# Fitting a minibinder to SRP19 from Caldivirga

The starting design was a helical minibinder of 93 residues, with its first two helices and the loop between them laid against the signal recognition particle 19 kDa protein (SRP19) from Caldivirga. Every structure and outcome here came from computer prediction, with none measured at the bench.

Target sequence: MGKKDYWVVWRINIDSTVSRSNGRVVPRQLAVDKPTLEEIAKAASMLGLKYEAHPEKKHPRHWFEEDYVGCIYVYKVDDYSRRSLIKKLAQIVKSSRRGG

Starting binder sequence: PSREEKAKKAREFLKDHIEYLKKGGEPIDVAKEFYYIFMTSLYEQFGVPNAKEKLKELKKELKVYAEEAKKSEEGLERLISFQEKSVEEVLNQ

At one end of the site, a target loop presented Pro60, Arg61, Trp63 and Phe64. The binder surrounded its Trp63 with Lys6, Lys9, Ala10 and Phe13 from helix 1, and Phe38, Ser41, Leu42 and Gln45 from helix 2. At the other end, the binder's Tyr20, Glu26, Pro27 and Phe34 met the target's Lys57 and a strand surface formed by Tyr6, Val8, Trp10, His54 and Tyr73.

Each variant was built from the current lead, the best design up to that point, and compared with it. Mutations always refer to the binder.

## 1. Phe34Tyr and Lys70Ile

This pair was predicted to leave binding about the same, and the starting design remained the lead. In helix 2, Phe34 had rested against the target's Val8, Trp10, Lys57 and Pro60. Tyrosine gave up Val8 but added a hydrogen bond to the backbone of target Lys58, perhaps an even trade. Position 70, in helix 3, had no lasting contact with the target as either residue.

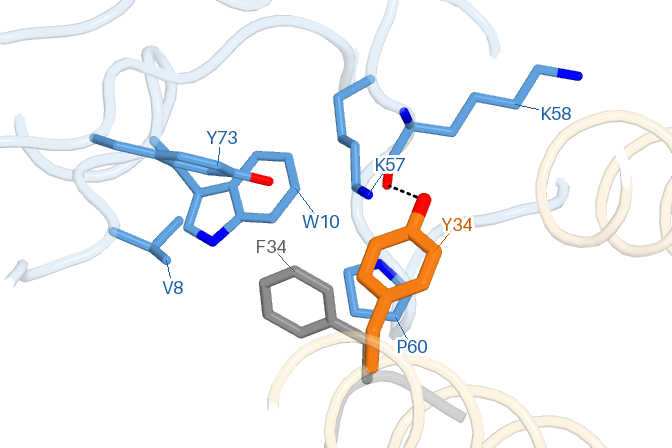
Phe34Tyr near target Val8, Trp10, Lys57, Lys58 and Pro60, with the old side chain in gray, the new one in orange and the target's residues in blue. These views use one predicted model apiece and draw its polar contacts as dashes; the discussion ignores those that don't recur across predictions.

## 2. Glu26Arg and Glu44Asp

Together, these mutations were predicted to weaken binding, and they were dropped. Glu26, in the binder's loop, had formed a salt bridge with target Lys57 and a hydrogen bond with target Tyr73. Arginine kept the hydrogen bond but brought a positive charge close to the lysine. In helix 2, the shorter Asp44 lost the salt bridge to target Arg61. Either change could have contributed, as could the loss of the bridge between binder Lys9 and target Glu66.

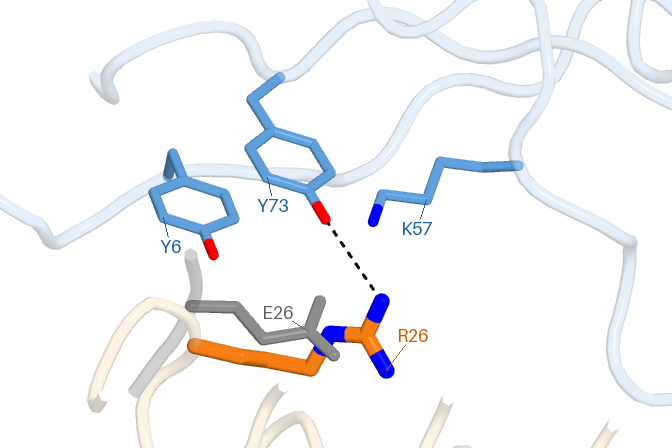
Glu26Arg beside the target's Tyr6, Lys57 and Tyr73.

## 3. Tyr20Gln and Phe34Glu

Predicted binding hardly moved with this pair, so the lead stood. Tyr20, in helix 1, had hydrogen-bonded to target His54 and leaned on both it and Lys57, whereas glutamine made no steady contact. Glu34 surrendered the target's Val8 and Trp10, stayed against Pro60 and formed a salt bridge with Lys57. Binder Glu12 also paired with target Lys58, and the new charge pairs may have offset the lost aromatic contacts.

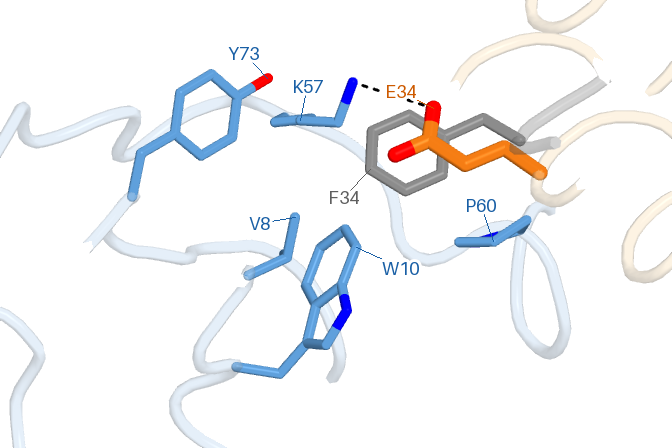
Phe34Glu with target Val8, Trp10, Lys57, Pro60 and Tyr73.

## 4. Lys9Glu

Lys9Glu was predicted to weaken binding severely and was discarded. In helix 1, the lysine had lain along the target's Trp63 and Phe64 and formed a salt bridge with Glu66. The variant could not be placed on the target with confidence, so its contacts were unknown. A plausible explanation was that reversing the charge turned attraction to Glu66 into repulsion, while shortening the chain that covered the two rings.

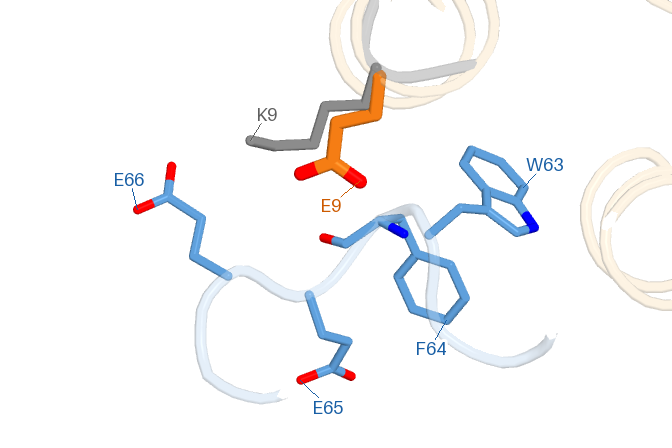
Lys9Glu, with the variant laid onto the earlier design's pose, near target Trp63, Phe64, Glu65 and Glu66.

## 5. Pro27Asp

This loop mutation was predicted to strengthen binding, and the variant became the current lead. Pro27 had simply rested against target Tyr6. Aspartate kept that contact and added a hydrogen bond to it through the binder's backbone. Proline lacks an amide hydrogen and restricts backbone shape, so its removal may have mattered more than the new charge. Binder Val30 also settled against Tyr6, and the gain came despite Glu44 losing its bridge to target Arg61.

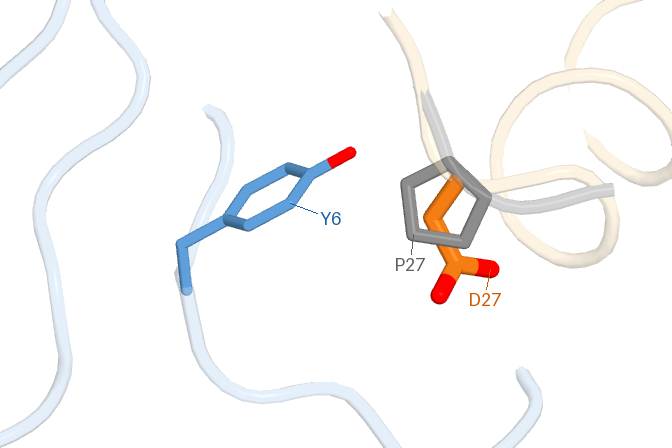
Pro27Asp next to the target's Tyr6.

## 6. Glu26Ala and Phe46Ile

Binding was predicted to weaken with these two mutations, and neither was kept. Alanine at loop position 26 lost both the salt bridge to target Lys57 and the hydrogen bond to Tyr73. Binder Tyr20 also lost its hydrogen bond to target His54 and its contact with Lys57, and Asp27 lost its backbone bond to target Tyr6. Phe46, in helix 2, had only grazed target Trp63 before isoleucine withdrew from it, so position 26 seemed the likelier cause.

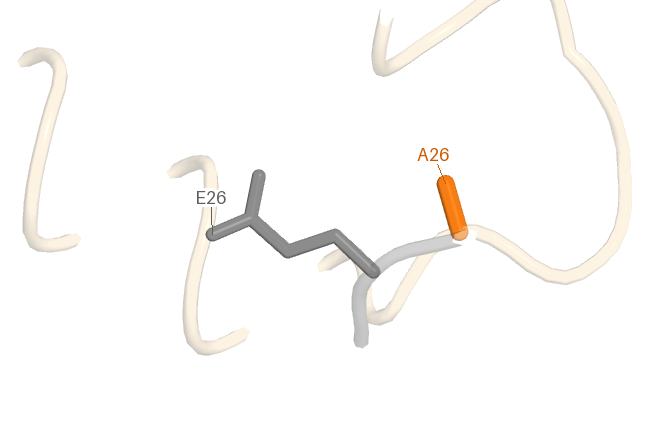
Glu26Ala, with the old binder laid onto the new pose and no target residue close enough to be drawn.

## 7. Glu26Lys and Leu42Phe

This combination was also predicted to weaken binding, leaving the lead unchanged. Lys26 only brushed the target's Tyr6 and Tyr73 and could not pair with Lys57. The same neighboring contacts of binder Tyr20 and Asp27 disappeared as in the alanine variant. In helix 2, Phe42 lay against target Trp63 as leucine had. The recurring losses suggested that Glu26 helped organize this end of the interface, although it was never mutated alone.

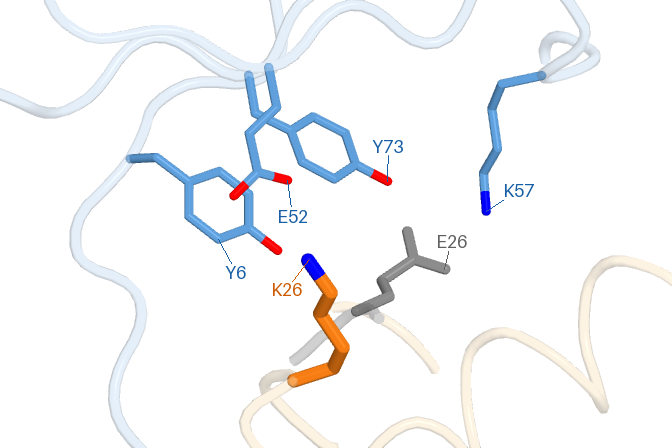
Glu26Lys among target Tyr6, Glu52, Lys57 and Tyr73.

## 8. Lys6Leu and Phe34Glu

The pair was predicted to strengthen binding, and both mutations entered the current lead. In helix 1, Lys6 had touched target Trp63, while leucine reached Phe64 as well, a natural match between a nonpolar side chain and two aromatic rings. Glu34 again exchanged the target's Val8 and Trp10 for a salt bridge with Lys57, keeping Pro60. Binder Asp27 also picked up a contact with target Lys3. Phe34Glu had a different partner mutation and background in variant 3, so the credit could not be divided.

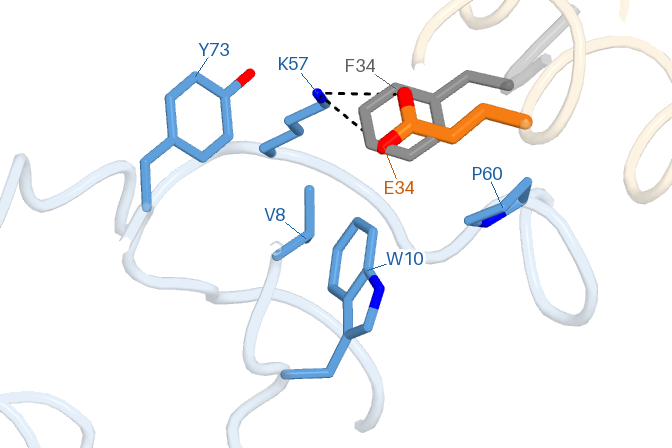
Phe34Glu, here made alongside Lys6Leu, facing target Val8, Trp10, Lys57, Pro60 and Tyr73.

## 9. Gln45Lys

Gln45Lys made no appreciable difference to predicted binding and was not adopted. Both side chains reached from helix 2 to lie against the target's Trp63 and Phe64, probably using their methylene groups, and the added charge found no partner. Binder Tyr20 lost a hydrogen bond to target Glu56, and Asp27 left target Lys3, without evident cost.

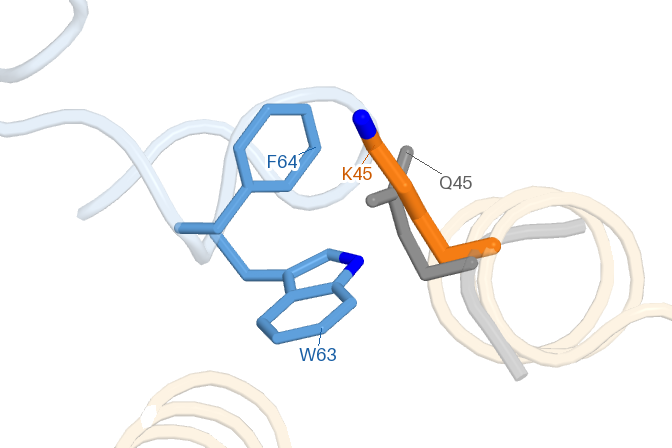
Gln45Lys beside target Trp63 and Phe64.

## 10. Glu34Gln

Binding was predicted to hold steady with Glu34Gln, so the lead kept its glutamate. The amide replaced the salt bridge to target Lys57 with a hydrogen bond and preserved the contact with Pro60. In this setting, a neutral polar group apparently served as well as a charge.

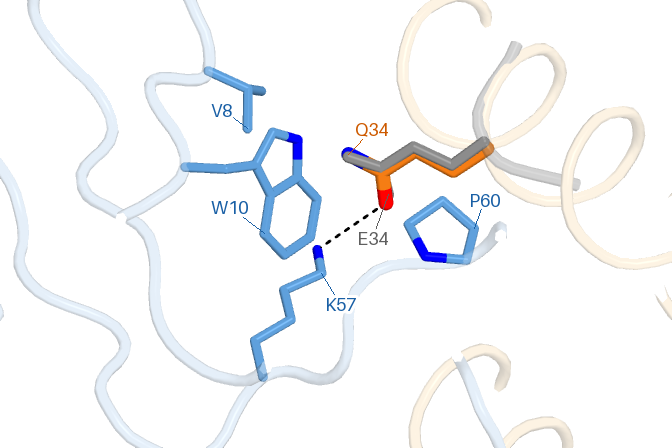
Glu34Gln near the target's Val8, Trp10, Lys57 and Pro60.

## 11. Glu12Ser and Glu44Ala

With these mutations, predicted binding was essentially unchanged, and the lead stayed. Glu12, in helix 1, had been only loosely in touch with target Lys58, and serine made a hydrogen bond to it. Glu44 had merely skimmed target Arg61, so alanine had little to lose. Binder Lys9 gained a hydrogen bond to the backbone of target Phe64, but the new bonds brought no net benefit.

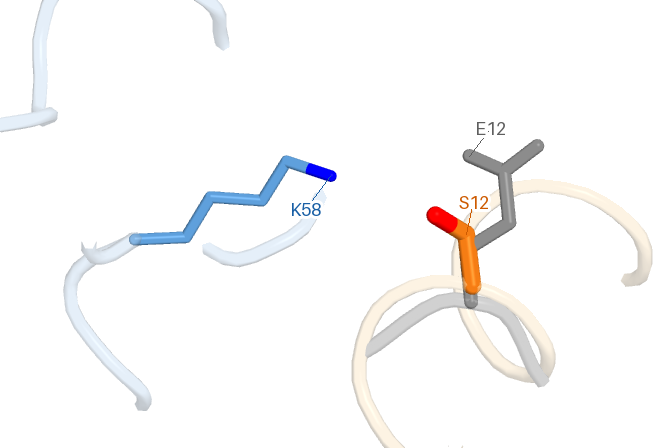
Glu12Ser with the target's Lys58.

## 12. Tyr20Arg and Thr40Asp

These two mutations were predicted to strengthen binding and were carried forward as the current lead. Arg20 kept the tyrosine's hydrogen bond to target His54 and its contact with Lys57, and converted a hydrogen bond with Glu56 into a salt bridge. In helix 2, Thr40 had made no steady contact, whereas aspartate paired with target Arg61. Binder Glu26 also drew against target Tyr73. Each mutation supplied a complementary charge, so either or both may have produced the gain.

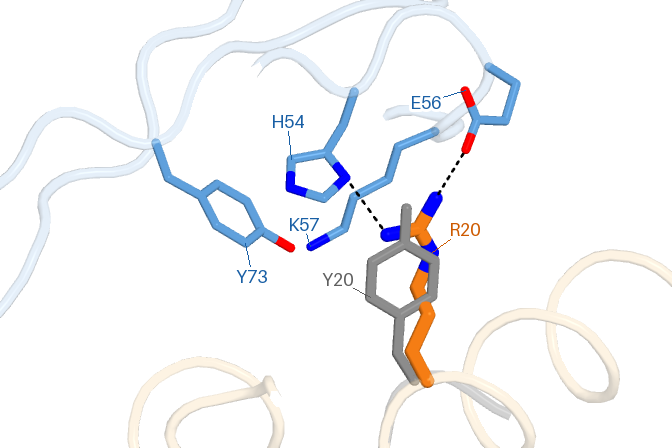
Tyr20Arg among target His54, Glu56, Lys57 and Tyr73.

## 13. Phe13Ala and Leu42Phe

A sharp weakening of binding was predicted for this pair, which was set aside. Phe13 had spanned the target's Lys58, Pro60 and Trp63 from helix 1, and alanine retained only slight contact with Trp63. Binder Phe38 also slipped off Pro60, and Glu12 lost a salt bridge to Lys58. Phe42 still met Trp63, which pointed to the missing ring at position 13. However, both variants containing Leu42Phe had fared worse, so it could not be cleared.

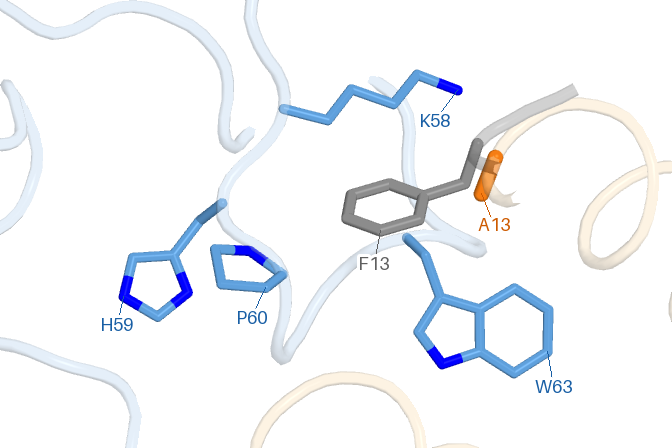
Phe13Ala facing target Lys58, His59, Pro60 and Trp63.

## 14. Leu6Arg and Phe38Leu

The variant was predicted to weaken binding and did not replace the lead. Arg6 kept target Trp63 but lost Phe64, much like the original lysine. In helix 2, Leu38 also held Trp63 but no longer reached target Pro60. Both mutations reduced the nonpolar cover over the target loop, and either could have been responsible.

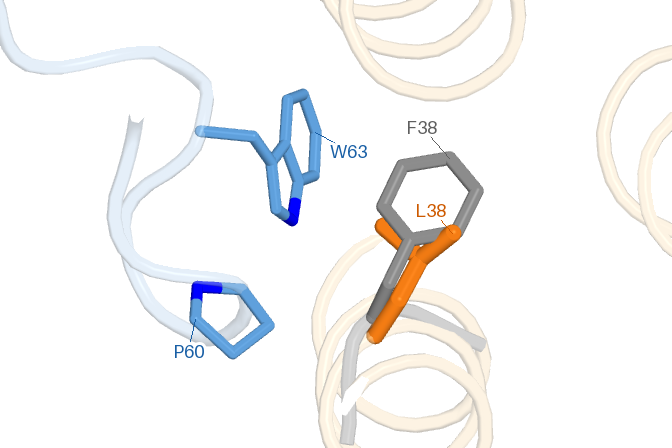
Phe38Leu beside the target's Pro60 and Trp63.

## 15. Val30Ala and Glu34Gln

Here binding was predicted to weaken greatly, and the lead was retained. Alanine at position 30, in helix 2, lost the valine's contact with target Tyr6. Gln34 again hydrogen-bonded to target Lys57 and touched Pro60, but binder Glu26 lost its own bridge to Lys57, leaving that lysine without either acidic partner. Because Glu34Gln alone had been harmless in an earlier lead, suspicion fell on Val30Ala, possibly in combination with it.

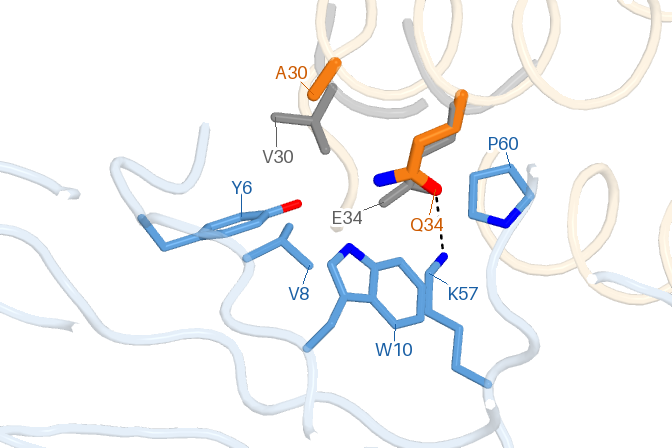
Val30Ala and Glu34Gln with target Tyr6, Val8, Trp10, Lys57 and Pro60.

## 16. Phe38Val

On its own, Phe38Val was predicted to weaken binding drastically, so phenylalanine stayed. Valine still touched the target's Pro60 and Trp63, yet binder Phe13 lost its contacts with both of them and with Lys58. Binder Lys9 also came close to the like-charged Lys58. The large ring at position 38 may therefore have supported the neighboring helix, a role that the small, branched valine could not fill.

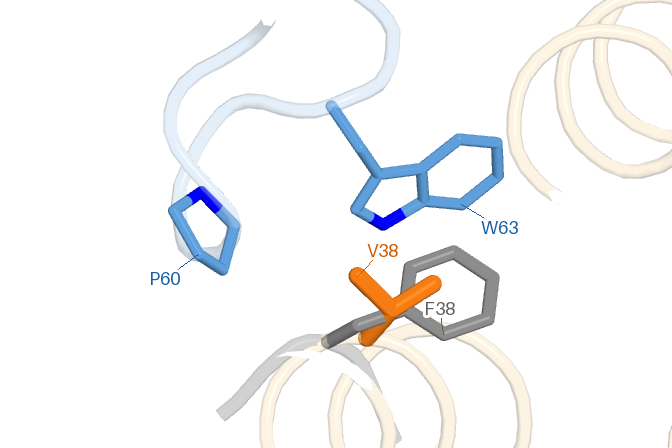
Phe38Val next to target Pro60 and Trp63.

## The resulting design

The best design overall was variant 12, carrying Lys6Leu, Tyr20Arg, Pro27Asp, Phe34Glu and Thr40Asp. It had a confidently modelled interface and was predicted to bind far more strongly than the starting design.

Final binder sequence: PSREELAKKAREFLKDHIERLKKGGEDIDVAKEEYYIFMDSLYEQFGVPNAKEKLKELKKELKVYAEEAKKSEEGLERLISFQEKSVEEVLNQ

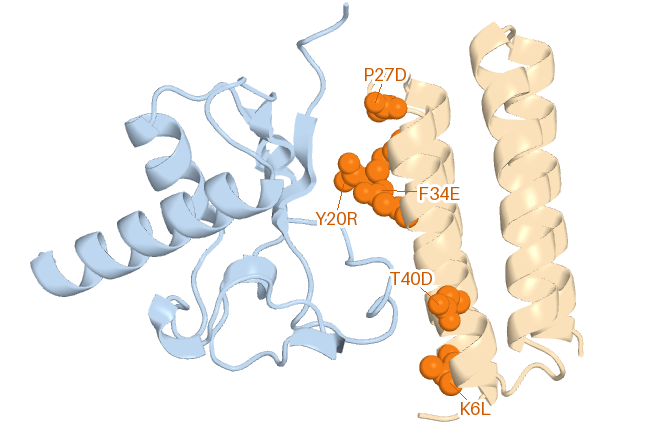
The whole final complex, with the target in pale blue, the binder in pale orange and the side chains that differ from the start as orange spheres.

## What this target wants from a binder

The predictions favored close nonpolar cover over the target's Pro60, Trp63 and Phe64. Large aromatic rings at binder positions 13 and 38 appeared central, with Leu6, Ala10, Ile37 and Leu42 around them and Ser41 hydrogen-bonding to target Arg61 and Trp63. Position 9 favored lysine over glutamate, while position 45 accepted glutamine or lysine.

Around that patch, the predictions favored complementary charges: binder Glu26 at target Lys57, Arg20 at Glu56 and Asp40 at Arg61, though none was tested alone. Position 34 accommodated aromatic or polar side chains, and positions 12 and 44 seemed permissive. Against target Tyr6, the preferred binder residues were valine at 30 and aspartate in place of proline at 27.

The changes to avoid, on these predictions, were an acid at binder position 9, a basic residue or alanine at 26, and smaller side chains at 13, 30 or 38. The evidence was most direct for positions 9 and 38, where a single mutation was enough to cause a large predicted loss of binding.